# Reading the interface between a minibinder and THEM4

The starting design is a 66-residue minibinder that lies against a bacterial acyl-coenzyme A thioesterase, THEM4, using one strand and two helices. All structures here are computed, and every verdict on binding is a prediction drawn from the modelled interface, with nothing measured.

Target sequence: MEVKMEFVSTGNCFVCGENNPRGLKVKFDVDPEKQAIRAAFTFEAAYQGWDGVVHGGMICTLLDEAMANLVYHLGFNAIAASLEVRFKHPAPILQPLVVSGEITEVHKKLVKAKASLATEDGKVLTTGISTFLKQTPK

Starting binder sequence: GETLTVTVDADDEESYRRAVRAQHLAGQRGGTVKIEFDLTSPNMPQAQQRLLIALADAALDRDANR

The binder's second strand pairs with a target strand, with backbone hydrogen bonds joining binder G31, V33, I35 and F37 to target F87, V85, L83 and A81, respectively. Helix 1 rests on a patch that includes target W50, H55 and C60. Helix 2 lies against the target helix bearing G57, M58 and T61 and reaches target loop residues F14 and R22.

Each mutant is built on and compared with the reference, meaning the best design so far. At first this is the starting design.

## 1. L39I/R62E

Both mutations fall in binder loops, where L39 packs against target A81 and L133, and R62 grazes target Q48. For predicted binding, L39I/R62E is likely a wash, so the reference stays.

I39 keeps target L133 but loses A81, and E62 finds no steady partner. The contacts given up appear to matter little.

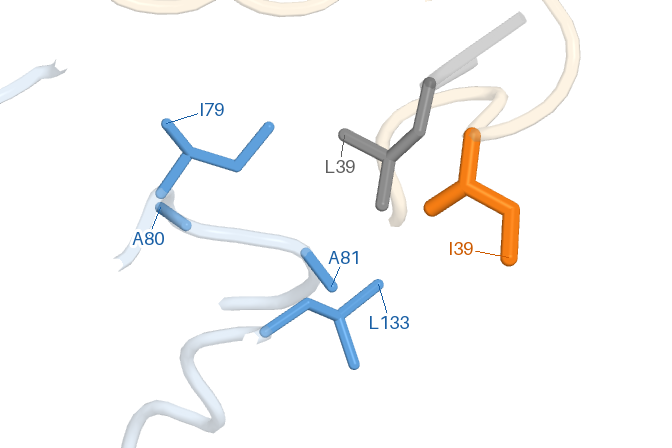
L39I is shown near target I79, A80, A81 and L133, with the old side chain in gray, the new one in orange and target residues in blue. Dashes in these pictures mark polar contacts in a single prediction; the text counts only contacts that most of the models share.

## 2. Q48I

The binder's own Q48, on helix 2, makes only glancing contact with target A80. Introduced into the binder, Q48I gives a lower predicted affinity and is set aside.

The mutant cannot be placed on the target with confidence, so there are no reliable contacts to explain the loss.

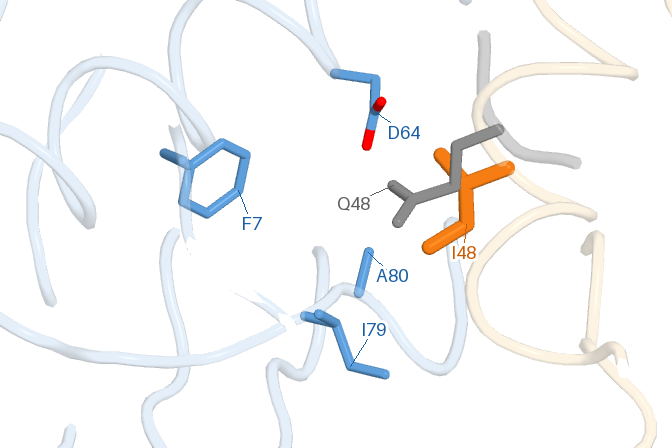
Q48I is shown with target F7, D64, I79 and A80.

## 3. Q48R/L52H

Binder Q48, beside target A80, now changes together with L52, which sits a helical turn away against target T61. If Q48R/L52H is made, the binder is predicted to bind far better, and this mutant becomes the reference.

R48 packs against target D64 and forms salt bridges with D64 and E65. H52 retains target T61 while packing against and hydrogen bonding to D64. On helix 1, binder H24 gains a hydrogen bond to target H55 but leaves G49, and binder Q23 leaves target G57. The likely benefit is that an acidic patch now has positively charged and polar partners, though this mutant alone cannot divide the credit between the mutations.

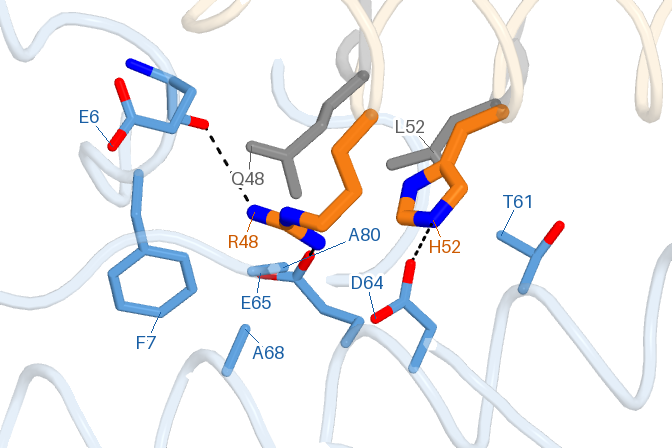
Q48R/L52H is shown with target E6, F7, T61, D64, E65, A68 and A80.

## 4. I35E

Binder I35 sits within the paired strand, its backbone hydrogen bonded to target L83. As a variant of the reference, I35E is predicted to be a far weaker binder and is dropped.

E35 preserves the backbone pairing and packs against target L83. Among other shifts, binder H52 stops packing against target D64. A carboxylate is costly to strip of water, and a neighboring leucine offers nothing in return, which probably accounts for the loss.

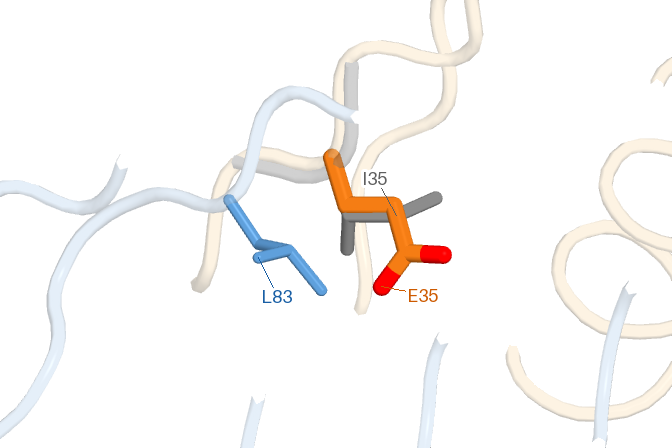
I35E is shown beside target L83.

## 5. R66L

The binder's last residue, R66, just brushes target Q48. Swapping in R66L is expected to leave an about equally good binder, and the reference is unchanged.

L66 has no lasting contact with the target, suggesting that this terminal side chain contributes little.

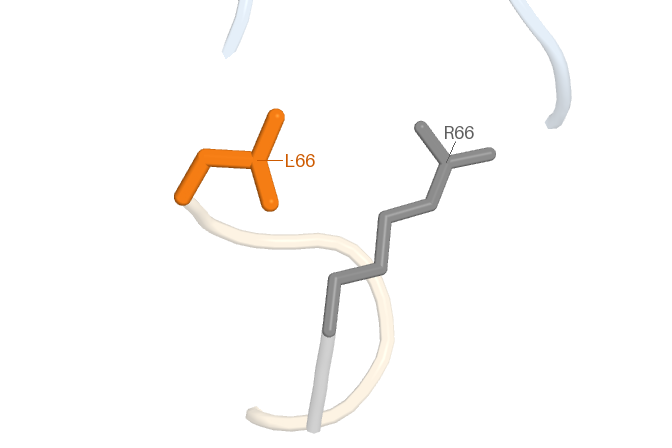
R66L is shown with the old binder laid onto the new pose and no target residue close enough to draw.

## 6. Q23M

On helix 1, binder Q23 rests against target C60. Carrying Q23M, the binder is predicted to attach with about equal firmness, so Q23 stays.

M23 touches target G57 as well as C60, and binder D57 forms a salt bridge with target R22. The site seems to accept a flexible side chain of this size, polar or not, and the added contacts bring no clear predicted benefit.

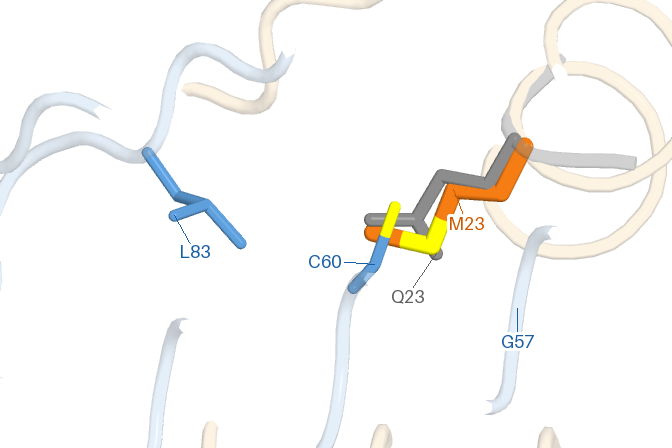
Q23M is shown with target G57, C60 and L83.

## 7. R48F

Binder R48 reaches from helix 2 to form salt bridges with target D64 and E65. R48F is likely a large setback for predicted binding and is not kept.

F48 lies against target D64 and A80, but those salt bridges are gone, and one gained between binder D57 and target R22 does not compensate. Because only position 48 changes, this is good evidence that the acidic patch favors arginine's charge over plain bulk.

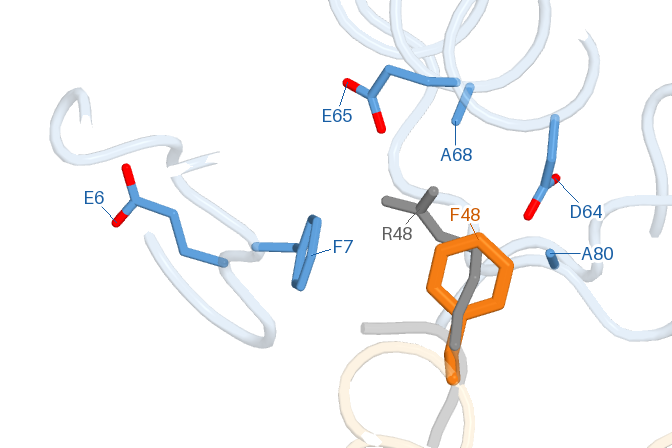
R48F is shown with target E6, F7, D64, E65, A68 and A80.

## 8. V33Q

In the binder's second strand, V33 pairs through its backbone with target V85. Once introduced, V33Q gives a computed affinity that is severely compromised, and V33 is retained.

Q33 keeps the pairing, and binder Q23 and F37 even add packing, so the contacts do not explain the result. One possibility is that valine, being nonpolar and branched at its beta carbon, suits this strand much better than the longer, polar glutamine.

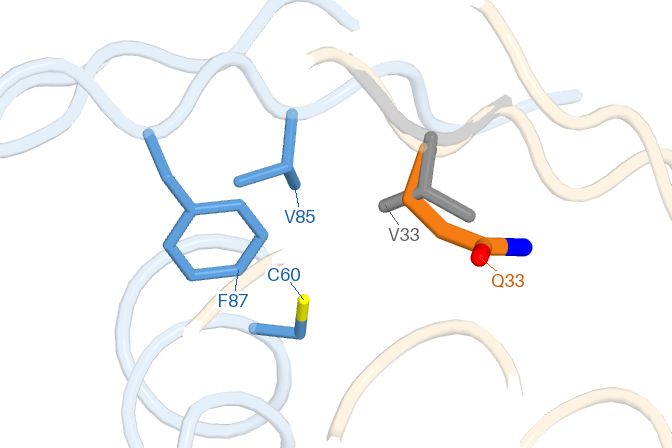
V33Q is shown with target C60, V85 and F87.

## 9. A56K

Binder A56, on helix 2, sits against target F14. If A56K is made, the binder is expected to bind about equally well, and the reference holds.

K56 still touches target F14, while binder N65 regains a hydrogen bond to target H55. Tolerance of so long a charged side chain suggests that the position opens toward solvent.

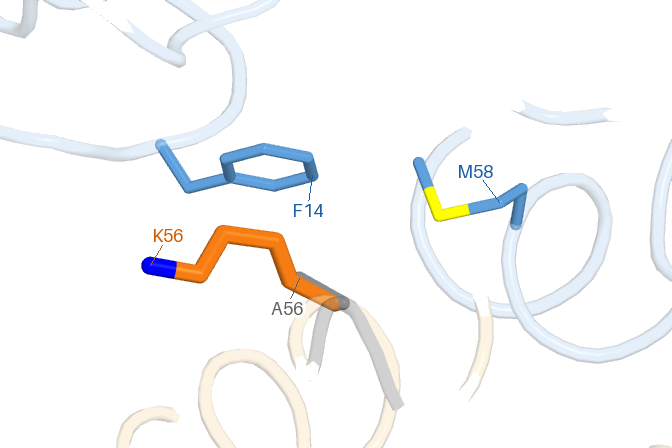
A56K is shown with target F14 and M58.

## 10. Q28F/R48Y

Binder Q28 on helix 1 leans on target W50, while binder R48 pairs with target D64 and E65. Relative to the reference, Q28F/R48Y is modelled as a far weaker binder, and neither mutation is kept.

F28 stays against target W50. Y48 packs against target D64 and A80 and hydrogen bonds to D64, but forms no salt bridge. Binder H52 also loses its packing against target D64. Given R48F, the missing charge is the likeliest cause, although the effect of Q28F cannot be separated out.

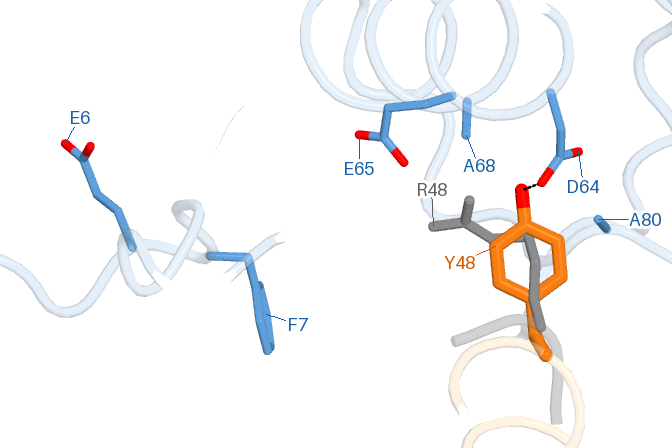
R48Y is shown with target E6, F7, D64, E65, A68 and A80.

## 11. H52S

On helix 2, binder H52 lies against target T61 and D64 and hydrogen bonds to the latter. Swapping in H52S is predicted to leave a weaker binder, so H52 remains.

S52 touches only target T61. Serine can form hydrogen bonds but is apparently too short to reach target D64, which suggests that histidine makes its own contribution alongside binder R48.

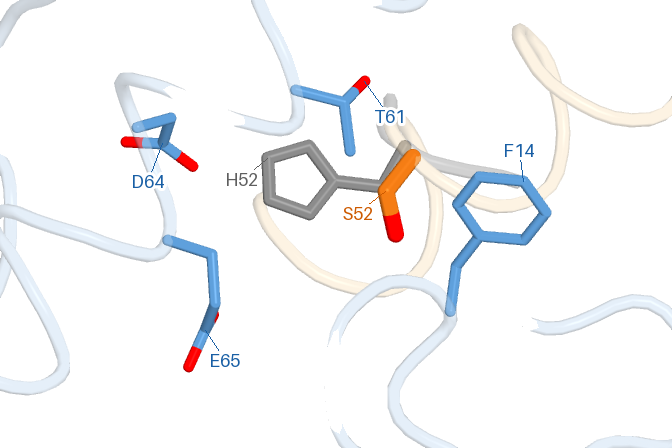
H52S is shown with target F14, T61, D64 and E65.

## 12. F37Y/A56E

Binder F37 packs against target A81 and pairs with its backbone, and binder A56 touches target F14. Carrying F37Y/A56E, the binder is expected to attach about as firmly as before, and the pair is not carried forward.

Y37 keeps the strand contacts and adds target A80. E56 keeps target F14 and hydrogen bonds to target N20. Both positions seem permissive, as A56K already suggests for one of them, though opposing effects could be cancelling.

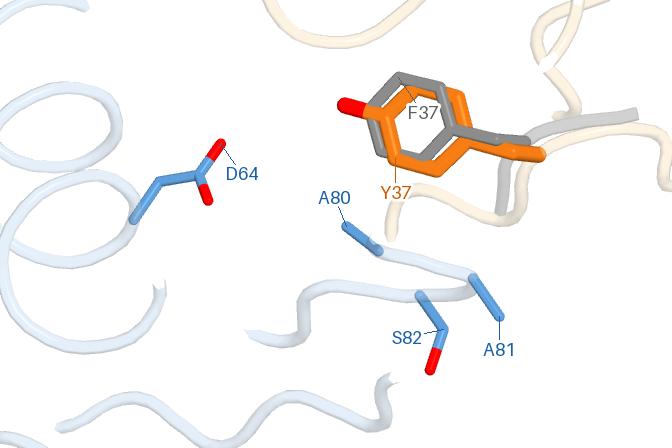
F37Y is shown with target D64, A80, A81 and S82.

## 13. L55V

Binder L55, on helix 2, meets the target helix at G57. L55V is likely a large improvement in predicted binding, and the mutant becomes the reference.

V55 contacts target M58 as well as G57. Elsewhere, binder Q23 and I53 gain packing against target G57 and F14, respectively, and binder D57 forms its salt bridge with target R22. Glycine has no side chain and lets helices approach closely, so the shorter valine may allow a snugger fit than leucine does.

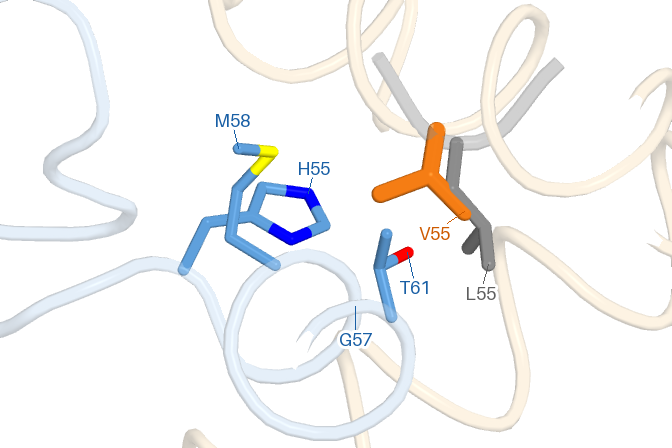
L55V is shown with target H55, G57, M58 and T61.

## 14. A59V

A turn further along helix 2, binder A59 nestles among target Y47, H55 and M58. Introduced into the binder, A59V gives an improved predicted affinity and joins the reference.

V59 keeps the same neighbors, probably filling the space between them more fully. Among the accompanying shifts, binder L60 meets target R22, binder R48 trades target A80 for A68, and binder I53 leaves target F14.

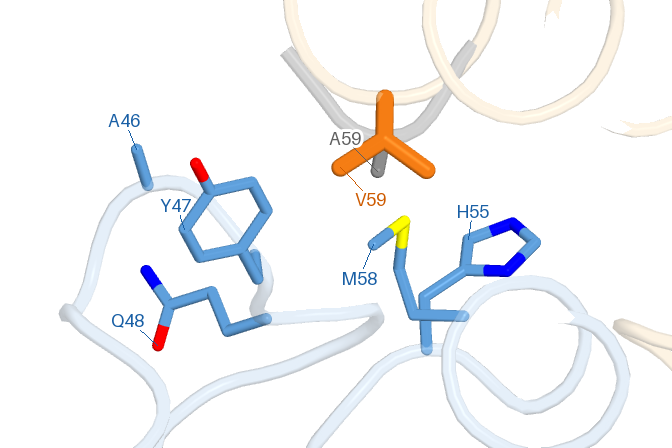
A59V is shown with target A46, Y47, Q48, H55 and M58.

## 15. K34R/I53E

Binder K34, on the paired strand, lies against target E84, while binder I53 on helix 2 now has no consistent partner. If K34R/I53E is made, the binder is predicted to bind about equally well, so the reference stands.

R34 adds a salt bridge to target E84 and a hydrogen bond to S82. E53 hydrogen bonds to target N20, and both it and binder D61 form salt bridges with target R22. These interactions may be exposed enough that they merely replace favorable contacts with water.

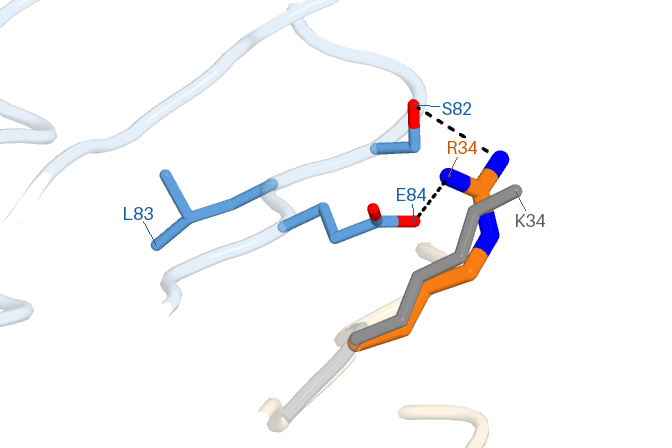
K34R is shown with target S82, L83 and E84.

## 16. I53E

Here binder I53, which lacks a steady target contact, changes alone. As a variant of the reference, I53E is predicted to be about as effective a binder and is not adopted.

E53 again forms a salt bridge with target R22. This result makes it unlikely that large opposing effects are hidden in K34R/I53E, and it suggests that a salt bridge's worth depends on its surroundings.

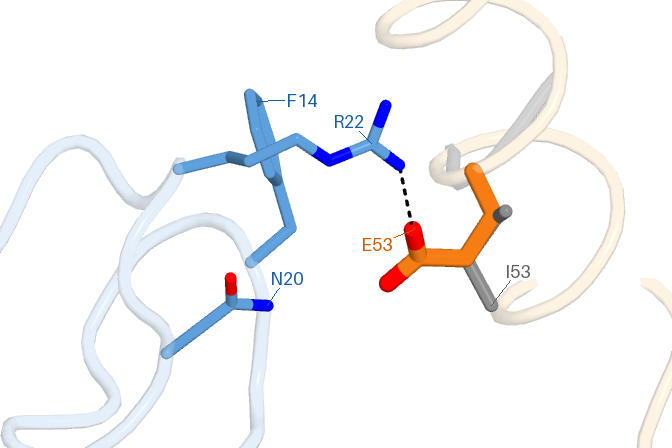
I53E is shown with target F14, N20 and R22.

## The best design and what the target favors

The best design of the series is mutant 14, which carries Q48R/L52H/L55V/A59V. Its interface is modelled with confidence, and it is predicted to bind far better than the starting design.

Final binder sequence: GETLTVTVDADDEESYRRAVRAQHLAGQRGGTVKIEFDLTSPNMPQARQRLHIAVADAVLDRDANR

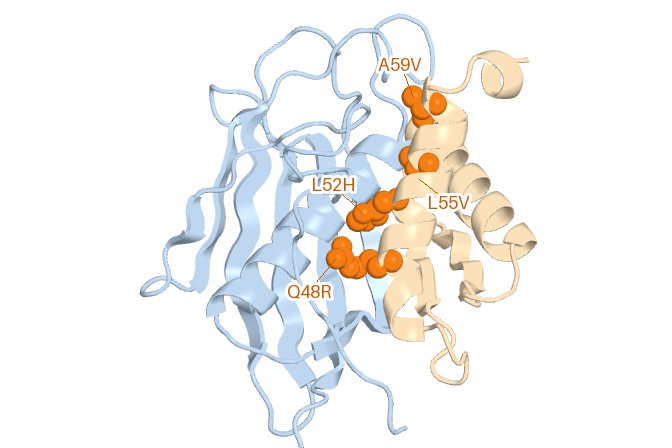
The whole final complex is shown with the target in pale blue, the binder in pale orange and the side chains that differ from the start as orange spheres.

The predictions favor a binder that pairs a strand with target A81 through F87 and keeps nonpolar, beta-branched residues at binder positions 33 and 35. On helix 2, they favor arginine at 48 to meet target D64 and E65, with histidine at 52 to reach target D64. Further along, size appears decisive: valine is preferred to the larger leucine at binder position 55, facing target G57 and M58, and to the smaller alanine at 59, facing target Y47, H55 and M58.

The changes to avoid, by these predictions, are glutamine at binder position 33, glutamate at 35, a nonpolar or aromatic residue at 48 and a side chain as short as serine at 52. Binder positions 23, 34, 37, 39, 53, 56, 62 and 66 tolerate the substitutions tried, some only tested in pairs, but extra contacts there bring no clear gain in predicted binding.